# Shaping an antibody interface on CbpM

The starting design is an antibody Fv that sits across a mostly helical surface of the chaperone modulatory protein CbpM. Every structure and binding outcome here comes from computation, not from experiment.

Target sequence: MARTLAEVVATTEVAENDVVAWVEQRWVLPSEQDDQWLFDDADVARVSLIQELREDMDVNDDAMPVVLKLLDQVYGLRAALQEMQEAVQSLPEEHRQALQDRVQDVLRRHGQG

Starting design: VH: QVQLQESGPGLVKPSETLSLTCTVSGFNVEYSSWHWVRQAPGKGLEWLGVIYQYIFTYYNTPFTSRLTISVDTSKNQFSLKLSSVTAADTAVYYCARTYSSAFPHWGQGTLVTVSS VL: EIVLTQSPDFQSVTPKEKVTITCRASQSVSSKLHWYQQKPDQSPKLLIKHASTLESGIPSRFSGSGSGTDFTLTINSLEAEDAATYYCQQSNSLPLTFGQGTKLEIK

Predicted structure:
Amino acid sequence: MARTLAEVVATTEVAENDVVAWVEQRWVLPSEQDDQWLFDDADVARVSLIQELREDMDVNDDAMPVVLKLLDQVYGLRAALQEMQEAVQSLPEEHRQALQDRVQDVLRRHGQG
Amino acid sequence: QVQLQESGPGLVKPSETLSLTCTVSGFNVEYSSWHWVRQAPGKGLEWLGVIYQYIFTYYNTPFTSRLTISVDTSKNQFSLKLSSVTAADTAVYYCARTYSSAFPHWGQGTLVTVSS
Amino acid sequence: EIVLTQSPDFQSVTPKEKVTITCRASQSVSSKLHWYQQKPDQSPKLLIKHASTLESGIPSRFSGSGSGTDFTLTINSLEAEDAATYYCQQSNSLPLTFGQGTKLEIK
């Protein structure tokens, strides 16, 4: 569901000037249609997250882009792992067993007393 | 509208792990910050911790070694695990969602009793 | 950690009277102070956010004021259904904390 800037301000109660600045700094990346920013649910969640990091944890403007980049990398890695797990589940049982045996060999080498 | 509902065992033995799940409807669990709050019988509210989106957690100081909050995006749920419980952990447990730094959305609460 | 101290702990009140509950923070929380009502066997219900903003659907007899360290919840004409326990909560810093609660009963 796409929202205008005014709707984002009403929904998040983040000051309009702050949301505008964050888009300009590319901390939030809404789509654009007819010279108007449109925020999907993920964009709105991002606005709320930035506000919470700033207000709850005192993340300053210099640190914010670093934190957001690290979070984006974590999100990307999680998505990739989920895709890999789904691919593993689609393997024939013998292939899954072989992978599991390799994991067990690694654990055995590290866990042997 | 956003609705939260706690579920899990109502009885847990001392020293074991208390495990609860909050099922979220009307909102995507990935797109908010989710909290756990508890209330011992006859006592006040105690904030336990938060997970921001589904990655970053912060736990109240007494719980940093025992508490885990996590998200299951496939089931639209977030959960609480509290290890090494004692009778002092007997409480009603609430899940809650932040909006403008306040809690307008709470689950109905679930009583967990820690008893031998 | 910010400690919130409510006063009084308990108050028995007559319907139609004005009731005042206070919350004092151990350090400034700016205006990041919120009020909840909790009835027996129910979840807390948000009444006032950011010290003075009435949550949608809450009767206008409830109001909040204050900033910094001293905050007040006022019920301007007490109704029978207002018998409950009231909590303040700060969101200025982690960990989030609640006051110890104020129980109101009807005489």

Antibody residues are marked VH or VL, and numbering is sequential along each chain.

CDR-H2 makes the broadest contact. VH Tyr52 and Gln53 lie against target Leu49, while VH Tyr54 and Ile55 reach target Tyr75 and Arg78. VH Tyr31 covers a patch around target Ala42, and VH Tyr99 hydrogen-bonds to the backbone of target Ala10 and Thr11. VL Lys32 and Lys49 form salt bridges with target Glu55 and Glu13, respectively.

Each round makes replacements in the parent, the best design so far.

## CDR-H2 and the surface from target Ala45 to Met57

Round 1. VH Gln53 hydrogen-bonds to the backbone of target Ala45 and rests against Leu49. Does VH Gln53→Met show enhanced predicted affinity over the parent?

Result: No, greatly diminished. The variant has no reliable placement on the target. Methionine is similar in length but lacks the amide, which suggests that the hydrogen bond matters.

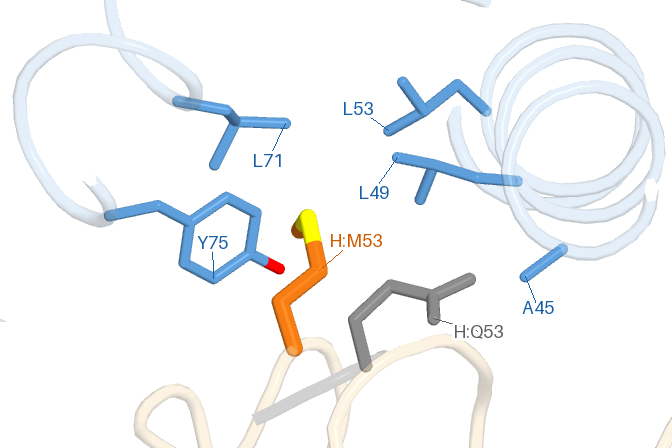
VH Gln53→Met near target Ala45, Leu49 and Tyr75, with the old side chain gray, the new one orange and target residues blue. The close-ups each come from a single predicted structure, whose polar contacts are dashed; the text goes by what most predictions agree on, which may be fewer bonds.

Round 2. What is the expected binding outcome of VH Gln53→Ala, which trims the same side chain beside target Ala45 and Leu49?

Result: Probably much weaker binding. The placement is again uncertain. Alanine offers neither the amide nor, presumably, the reach to target Leu49.

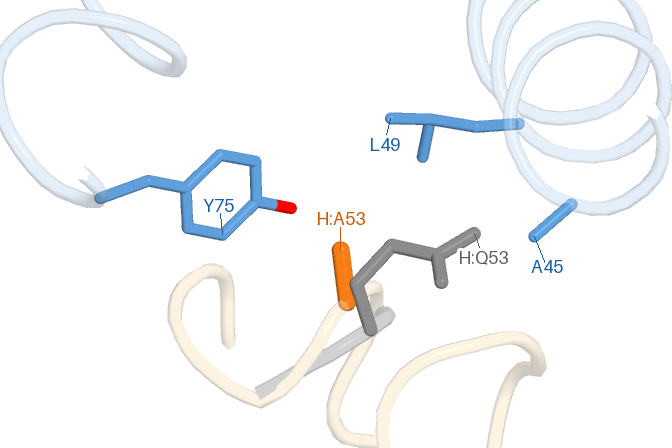
VH Gln53→Ala, overlaid on the parent's pose, with target Ala45, Leu49 and Tyr75.

Round 3. VL Leu96 makes no consistent contact with the target. Is VL Leu96→Phe expected to enhance or reduce affinity?

Result: Expected to enhance it, and the replacement is kept. The ring meets target Asp56, and VL Lys32 gains a hydrogen bond to the backbone of target Glu55. The larger side chain probably closes a gap that leucine leaves open.

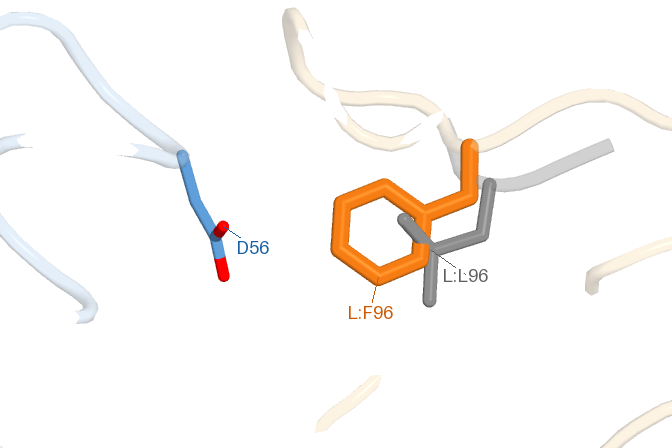
VL Leu96→Phe beside target Asp56.

Round 4. VH Phe56 lies against target Leu53 and Met57. Which is predicted to bind more tightly, VH Phe56→Leu or the parent?

Result: The variant, which becomes the parent. Leucine retains the contact with target Met57, VH Gln53 settles against target Ala45, and VH Tyr99 gains a hydrogen bond to target Glu13. A smaller hydrophobic group may let the loops seat better.

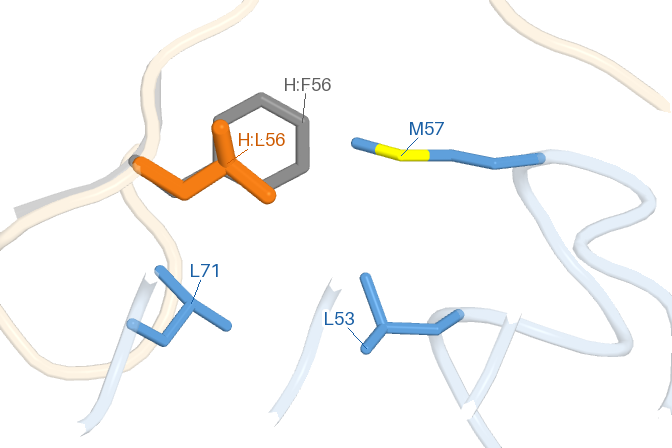
VH Phe56→Leu among target Leu53, Met57 and Leu71.

Round 5. VH Tyr52 touches target Glu52 and Met57 and hydrogen-bonds to Asp56. Does VH Tyr52→Asn enhance predicted affinity?

Result: No, it falls sharply, and no dependable binding mode emerges. Asparagine can form hydrogen bonds, but is probably too short to stand in for the ring and its hydroxyl.

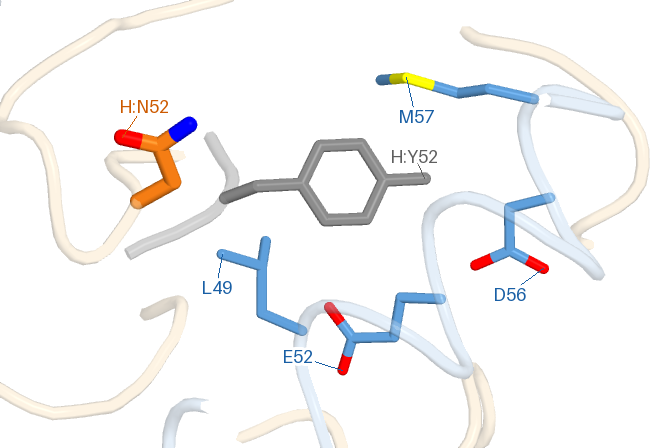
VH Tyr52→Asn with target Glu52, Asp56 and Met57.

## CDR-H1 and the CDR3 loops

Round 6. VH Ser100 hydrogen-bonds to target Glu13. What is the expected outcome of VH Ser100→Met?

Result: Probably unchanged binding, so serine stays. Methionine leans on target Glu13 without the hydrogen bond, and VH Gln53 loses its packing against target Ala45. The added surface may roughly offset these losses.

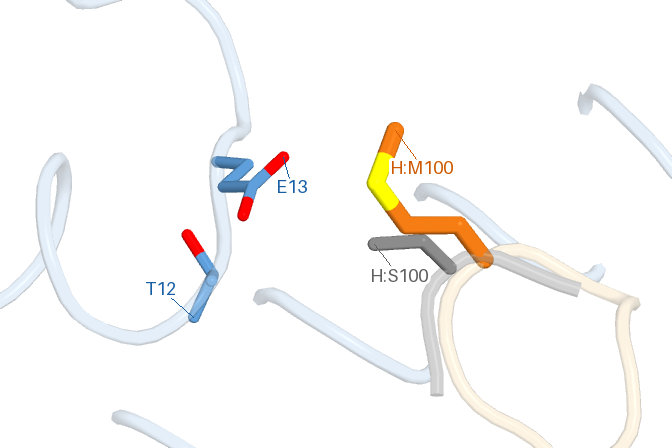
VH Ser100→Met beside target Thr12 and Glu13.

Round 7. VH Tyr31 covers target Asp41, Ala42 and Ala45. Is VH Tyr31→Asp expected to enhance or reduce affinity?

Result: Expected to reduce it strongly. Aspartate reaches only target Ala45. VH Tyr52 gains contact with target Leu49, but VH Gln53 loses packing against target Ala45. Reduced coverage is the likely cost, perhaps compounded by repulsion from target Asp41.

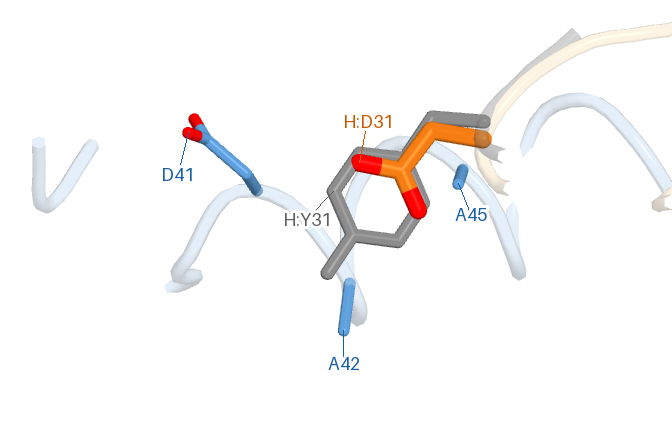
VH Tyr31→Asp facing target Asp41, Ala42 and Ala45.

Round 8. VH Tyr31→Val puts an uncharged side chain over the same patch. Which should bind more tightly in the prediction, variant or parent?

Result: The parent, by far. Valine also reaches only target Ala45. VH Tyr58 picks up target Met57, but the hydrogen bonds gained in rounds 3 and 4 disappear. Since acidic and hydrophobic replacements both fare badly, the ring's breadth seems important.

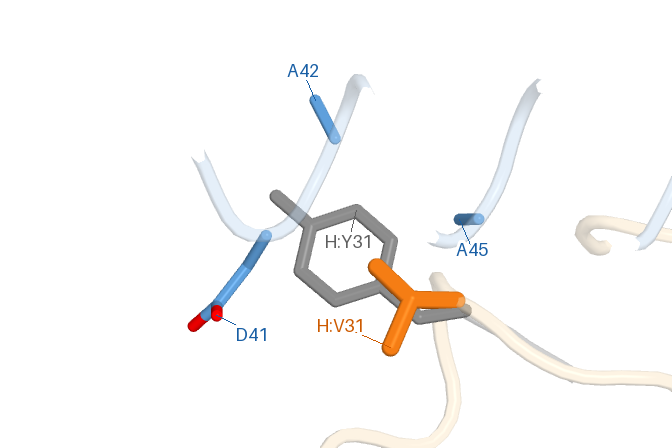
VH Tyr31→Val facing target Asp41, Ala42 and Ala45.

Round 9. VH Ser101 hydrogen-bonds to target Asp56, and VL Asn92 grazes target Glu55 and Asp56. VL Leu94 lies against target Asp56 and Met57, sharing a backbone-to-backbone hydrogen bond with the former. Does VH Ser101→Lys + VL Asn92→Ile + VL Leu94→Lys enhance predicted affinity?

Result: No, it is greatly diminished, with no well-defined complex. Lysines look attractive beside an acidic patch, but may crowd it. No single replacement can be blamed.

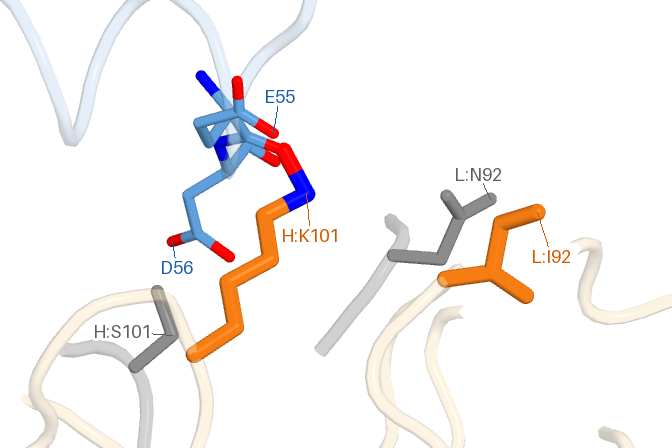
VH Ser101→Lys and VL Asn92→Ile near target Glu55 and Asp56.

## Target Arg78 and the acidic patches

Round 10. VH Tyr54 rests on target Tyr75 and Arg78. What is the expected outcome of VH Tyr54→Arg?

Result: Probably unchanged binding, and tyrosine stays. Arginine still lies against target Tyr75, and its backbone hydrogen-bonds to target Arg78. The closeness of the two positive charges may cancel any gain.

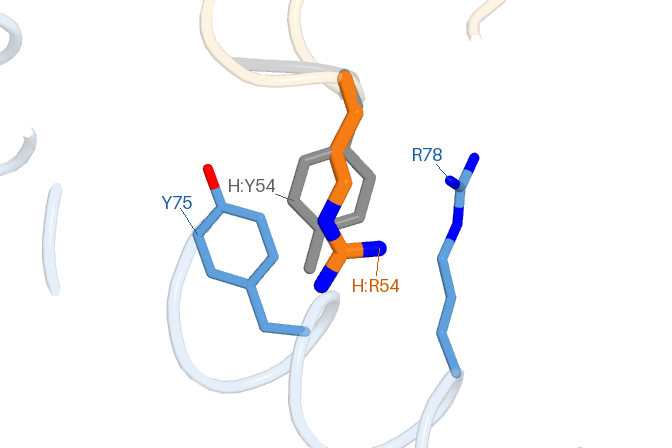
VH Tyr54→Arg beside target Tyr75 and Arg78.

Round 11. VH Gln53 contacts target Ala45 and Leu49, and its backbone hydrogen-bonds to target Tyr75. VH Tyr54 touches target Tyr75 and Arg78, and VL Phe96 touches target Asp56. Is VH Gln53→Val + VH Tyr54→Gln + VL Phe96→Tyr expected to enhance or reduce affinity?

Result: Expected to reduce it severely. The antibody cannot be placed reliably. Losing VH Gln53 fits rounds 1 and 2, although the other replacements may contribute.

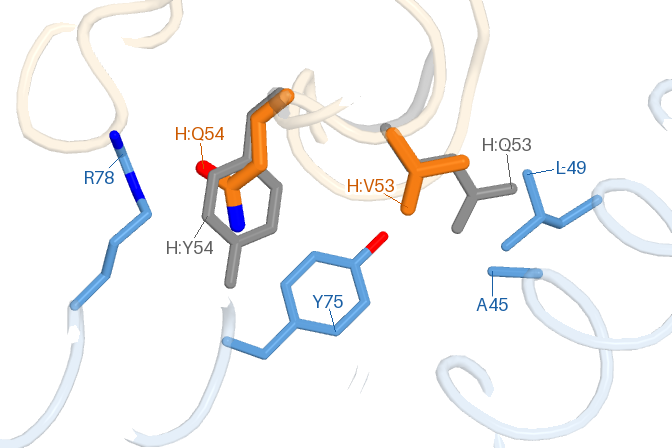
VH Gln53→Val and VH Tyr54→Gln, overlaid on the parent's pose, with target Ala45, Leu49, Tyr75 and Arg78.

Round 12. VH Ile55 sits against target Val74, Tyr75 and Arg78, VH Ser100 hydrogen-bonds to target Glu13, and VL Phe96 meets target Asp56. Which is predicted to bind more tightly, VH Ile55→Tyr + VH Ser100→Trp + VL Phe96→Ile or the parent?

Result: The parent, by a wide margin. The new tyrosine touches only target Arg78, tryptophan rests on target Glu13, and isoleucine makes no lasting contact. VH Tyr54 gains target Arg46, Leu49 and Leu71, but hydrogen bonds from VH Gln53 to target Tyr75 and from VL Lys32 to the target Glu55 backbone vanish. The combined losses apparently outweigh the gains.

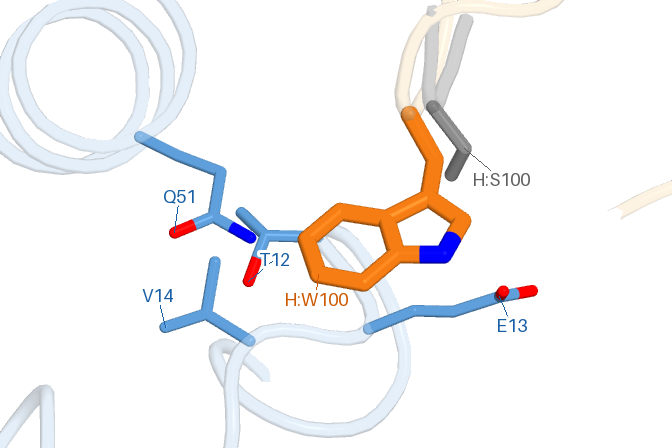
VH Ser100→Trp near target Thr12, Glu13, Val14 and Gln51.

Round 13. VL Lys32 forms a salt bridge with target Glu55 and hydrogen-bonds to its backbone. Does VL Lys32→Arg enhance predicted affinity?

Result: No, it is comparable, and lysine stays. Arginine simply lies against target Glu55, and VH Gln53 loses packing against target Ala45. The contacts do not explain why these losses cost so little.

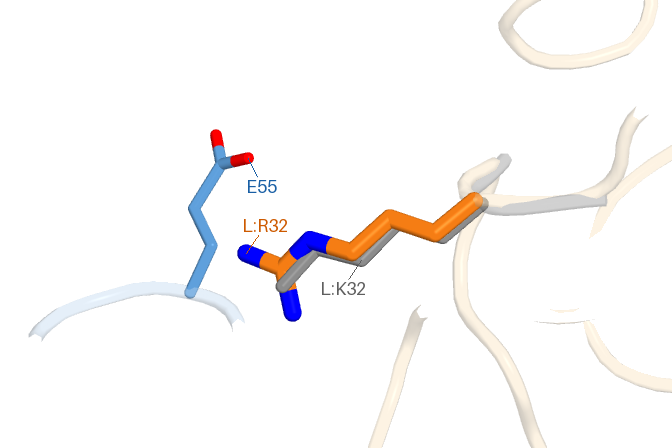
VL Lys32→Arg beside target Glu55.

Round 14. VH Glu30 has no regular target partner, VH Ile55 touches target Val74, Tyr75 and Arg78, and VL Asn92 brushes target Glu55 and Asp56. What is the expected outcome of VH Glu30→Ser + VH Ile55→Asp + VL Asn92→Tyr?

Result: Probably improved binding, and all three are carried forward. Aspartate forms a salt bridge with target Arg78, while serine stays unengaged and the new tyrosine only skims target Glu55. VH Tyr54 gains packing against target Leu49 and Leu71 and a hydrogen bond to Asp72.

In exchange, VH Leu56 leaves target Met57, and hydrogen bonds from VH Gln53 to target Tyr75 and from VH Ser101 to target Asp56 are lost. Charge pairing and a better-seated VH Tyr54 plausibly explain the gain, but none of the replacements is tested alone.

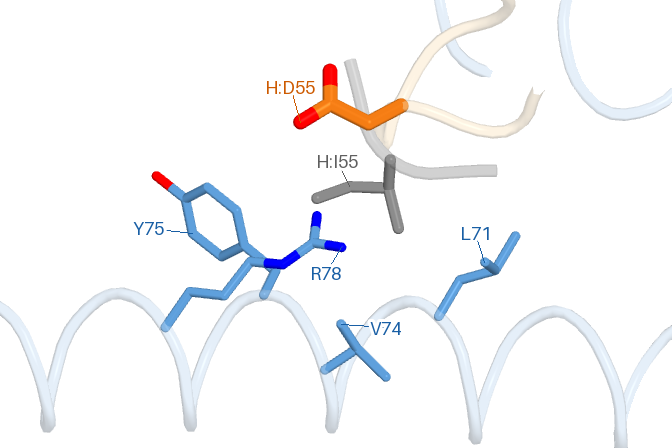
VH Ile55→Asp with target Leu71, Val74, Tyr75 and Arg78.

## The aromatic contacts of VH and VL

Round 15. VH Tyr54 now nestles among target Leu49, Leu71 and Tyr75, hydrogen-bonding to Asp72 and, through its own backbone, to Arg78. Is VH Tyr54→Thr expected to enhance or reduce affinity?

Result: Expected to reduce it greatly, leaving no trustworthy pose. Threonine is probably too short for this site, whereas the long arginine of round 10 is tolerated in an earlier parent.

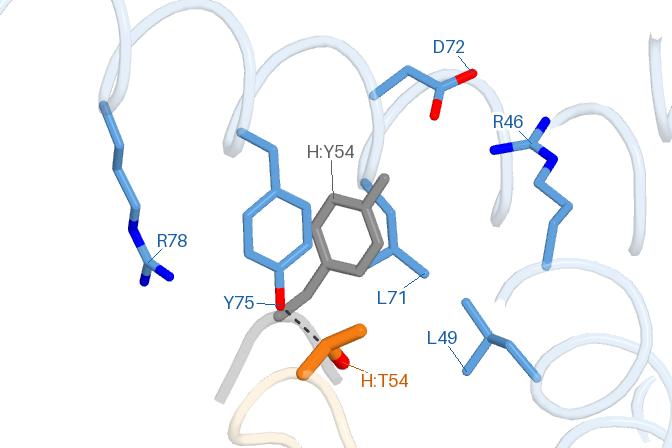
VH Tyr54→Thr among target Leu49, Leu71, Asp72, Tyr75 and Arg78.

Round 16. VH Ser100 touches and hydrogen-bonds to target Glu13, while VL Leu94 and Phe96 both meet target Asp56. Which is predicted to bind more tightly, VH Ser100→His + VL Leu94→Thr + VL Phe96→Tyr or the parent?

Result: The parent, by far. The variant's placement is unresolved. Disturbing both acidic sites together may be too much, though the individual effects cannot be separated.

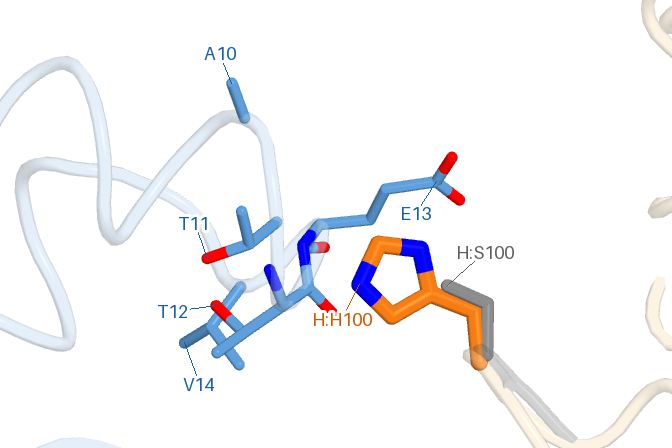
VH Ser100→His, overlaid on the parent's pose, with target Ala10 through Val14.

Round 17. VH Tyr31 covers the patch around target Ala42, VH Tyr54 sits among target Leu49, Leu71 and Tyr75, and the framework residue VL Lys49 pairs with target Glu13. Does VH Tyr31→Thr + VH Tyr54→Trp + VL Lys49→His enhance predicted affinity?

Result: No, it drops steeply, and no convincing complex is modelled. Shrinking VH Tyr31 echoes rounds 7 and 8, but tryptophan's bulk and histidine's usual lack of charge could also hurt.

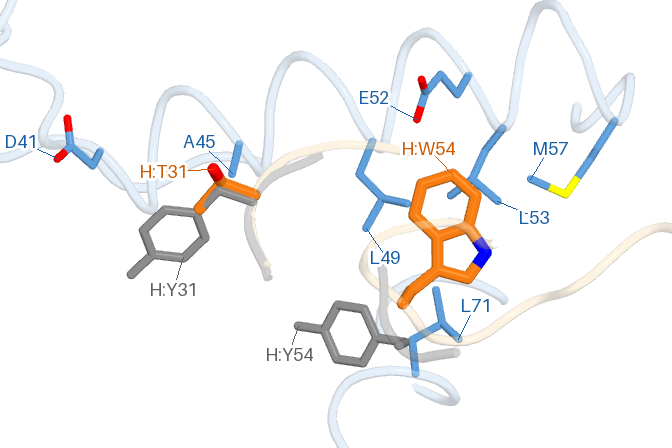
VH Tyr54→Trp and VH Tyr31→Thr, overlaid on the parent's pose, with target Asp41, Ala45, Leu49 and Leu71.

Round 18. VH Tyr52 contacts target Glu52, Asp56 and Met57, hydrogen-bonding to the aspartate. VL Tyr92 grazes target Glu55, and VL Phe96 meets target Asp56. What is the expected outcome of VH Tyr52→Glu + VL Tyr92→Phe + VL Phe96→Pro?

Result: Probably much weaker binding, with no settled pose. Glutamate would face acidic target residues, and proline may distort CDR-L3, but neither effect is isolated.

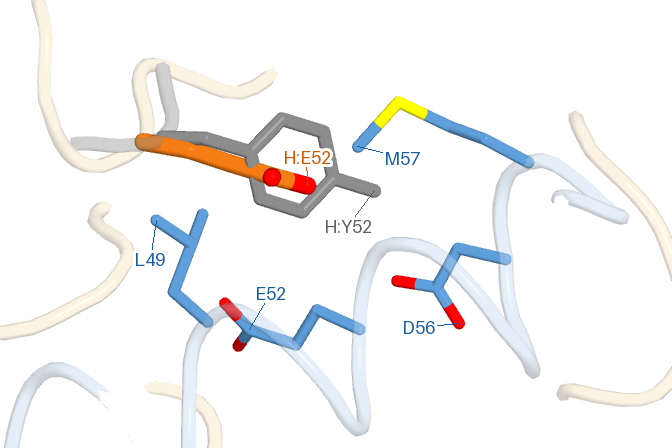
VH Tyr52→Glu, overlaid on the parent's pose, with target Glu52, Asp56 and Met57.

## The whole interface

The best design comes from round 14 and is predicted to bind far better than the start. It carries VH Glu30→Ser + VH Ile55→Asp + VH Phe56→Leu + VL Asn92→Tyr + VL Leu96→Phe.

Final design: VH: QVQLQESGPGLVKPSETLSLTCTVSGFNVSYSSWHWVRQAPGKGLEWLGVIYQYDLTYYNTPFTSRLTISVDTSKNQFSLKLSSVTAADTAVYYCARTYSSAFPHWGQGTLVTVSS VL: EIVLTQSPDFQSVTPKEKVTITCRASQSVSSKLHWYQQKPDQSPKLLIKHASTLESGIPSRFSGSGSGTDFTLTINSLEAEDAATYYCQQSYSLPFTFGQGTKLEIK

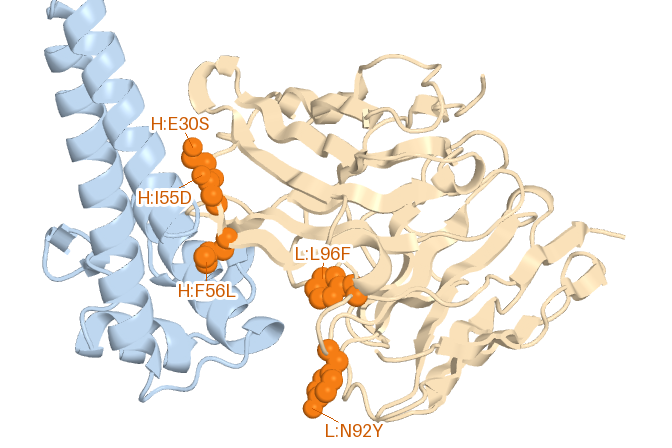
The final complex, with the target pale blue, the binder pale orange and side chains that differ from the start as orange spheres.

The predictions favor a core of broad rings and well-placed hydrogen bonds: VH Tyr31 over target Asp41, Ala42 and Ala45, VH Tyr52 at target Asp56, and the VH Gln53 amide at the target Ala45 backbone. VH position 54 appears to need reach, which tyrosine supplies. Around this core, they favor leucine at VH 56, phenylalanine at VL 96 and, as part of a combined change, aspartate at VH 55 opposite target Arg78.

Methionine at VH 100 and arginine at VL 32 are tolerated without predicted benefit. The changes to avoid are shortening the core tyrosines and removing the VH Gln53 amide. Adding lysines around target Asp56 also deserves caution, since opposite charge is likely to help only where the side chain fits.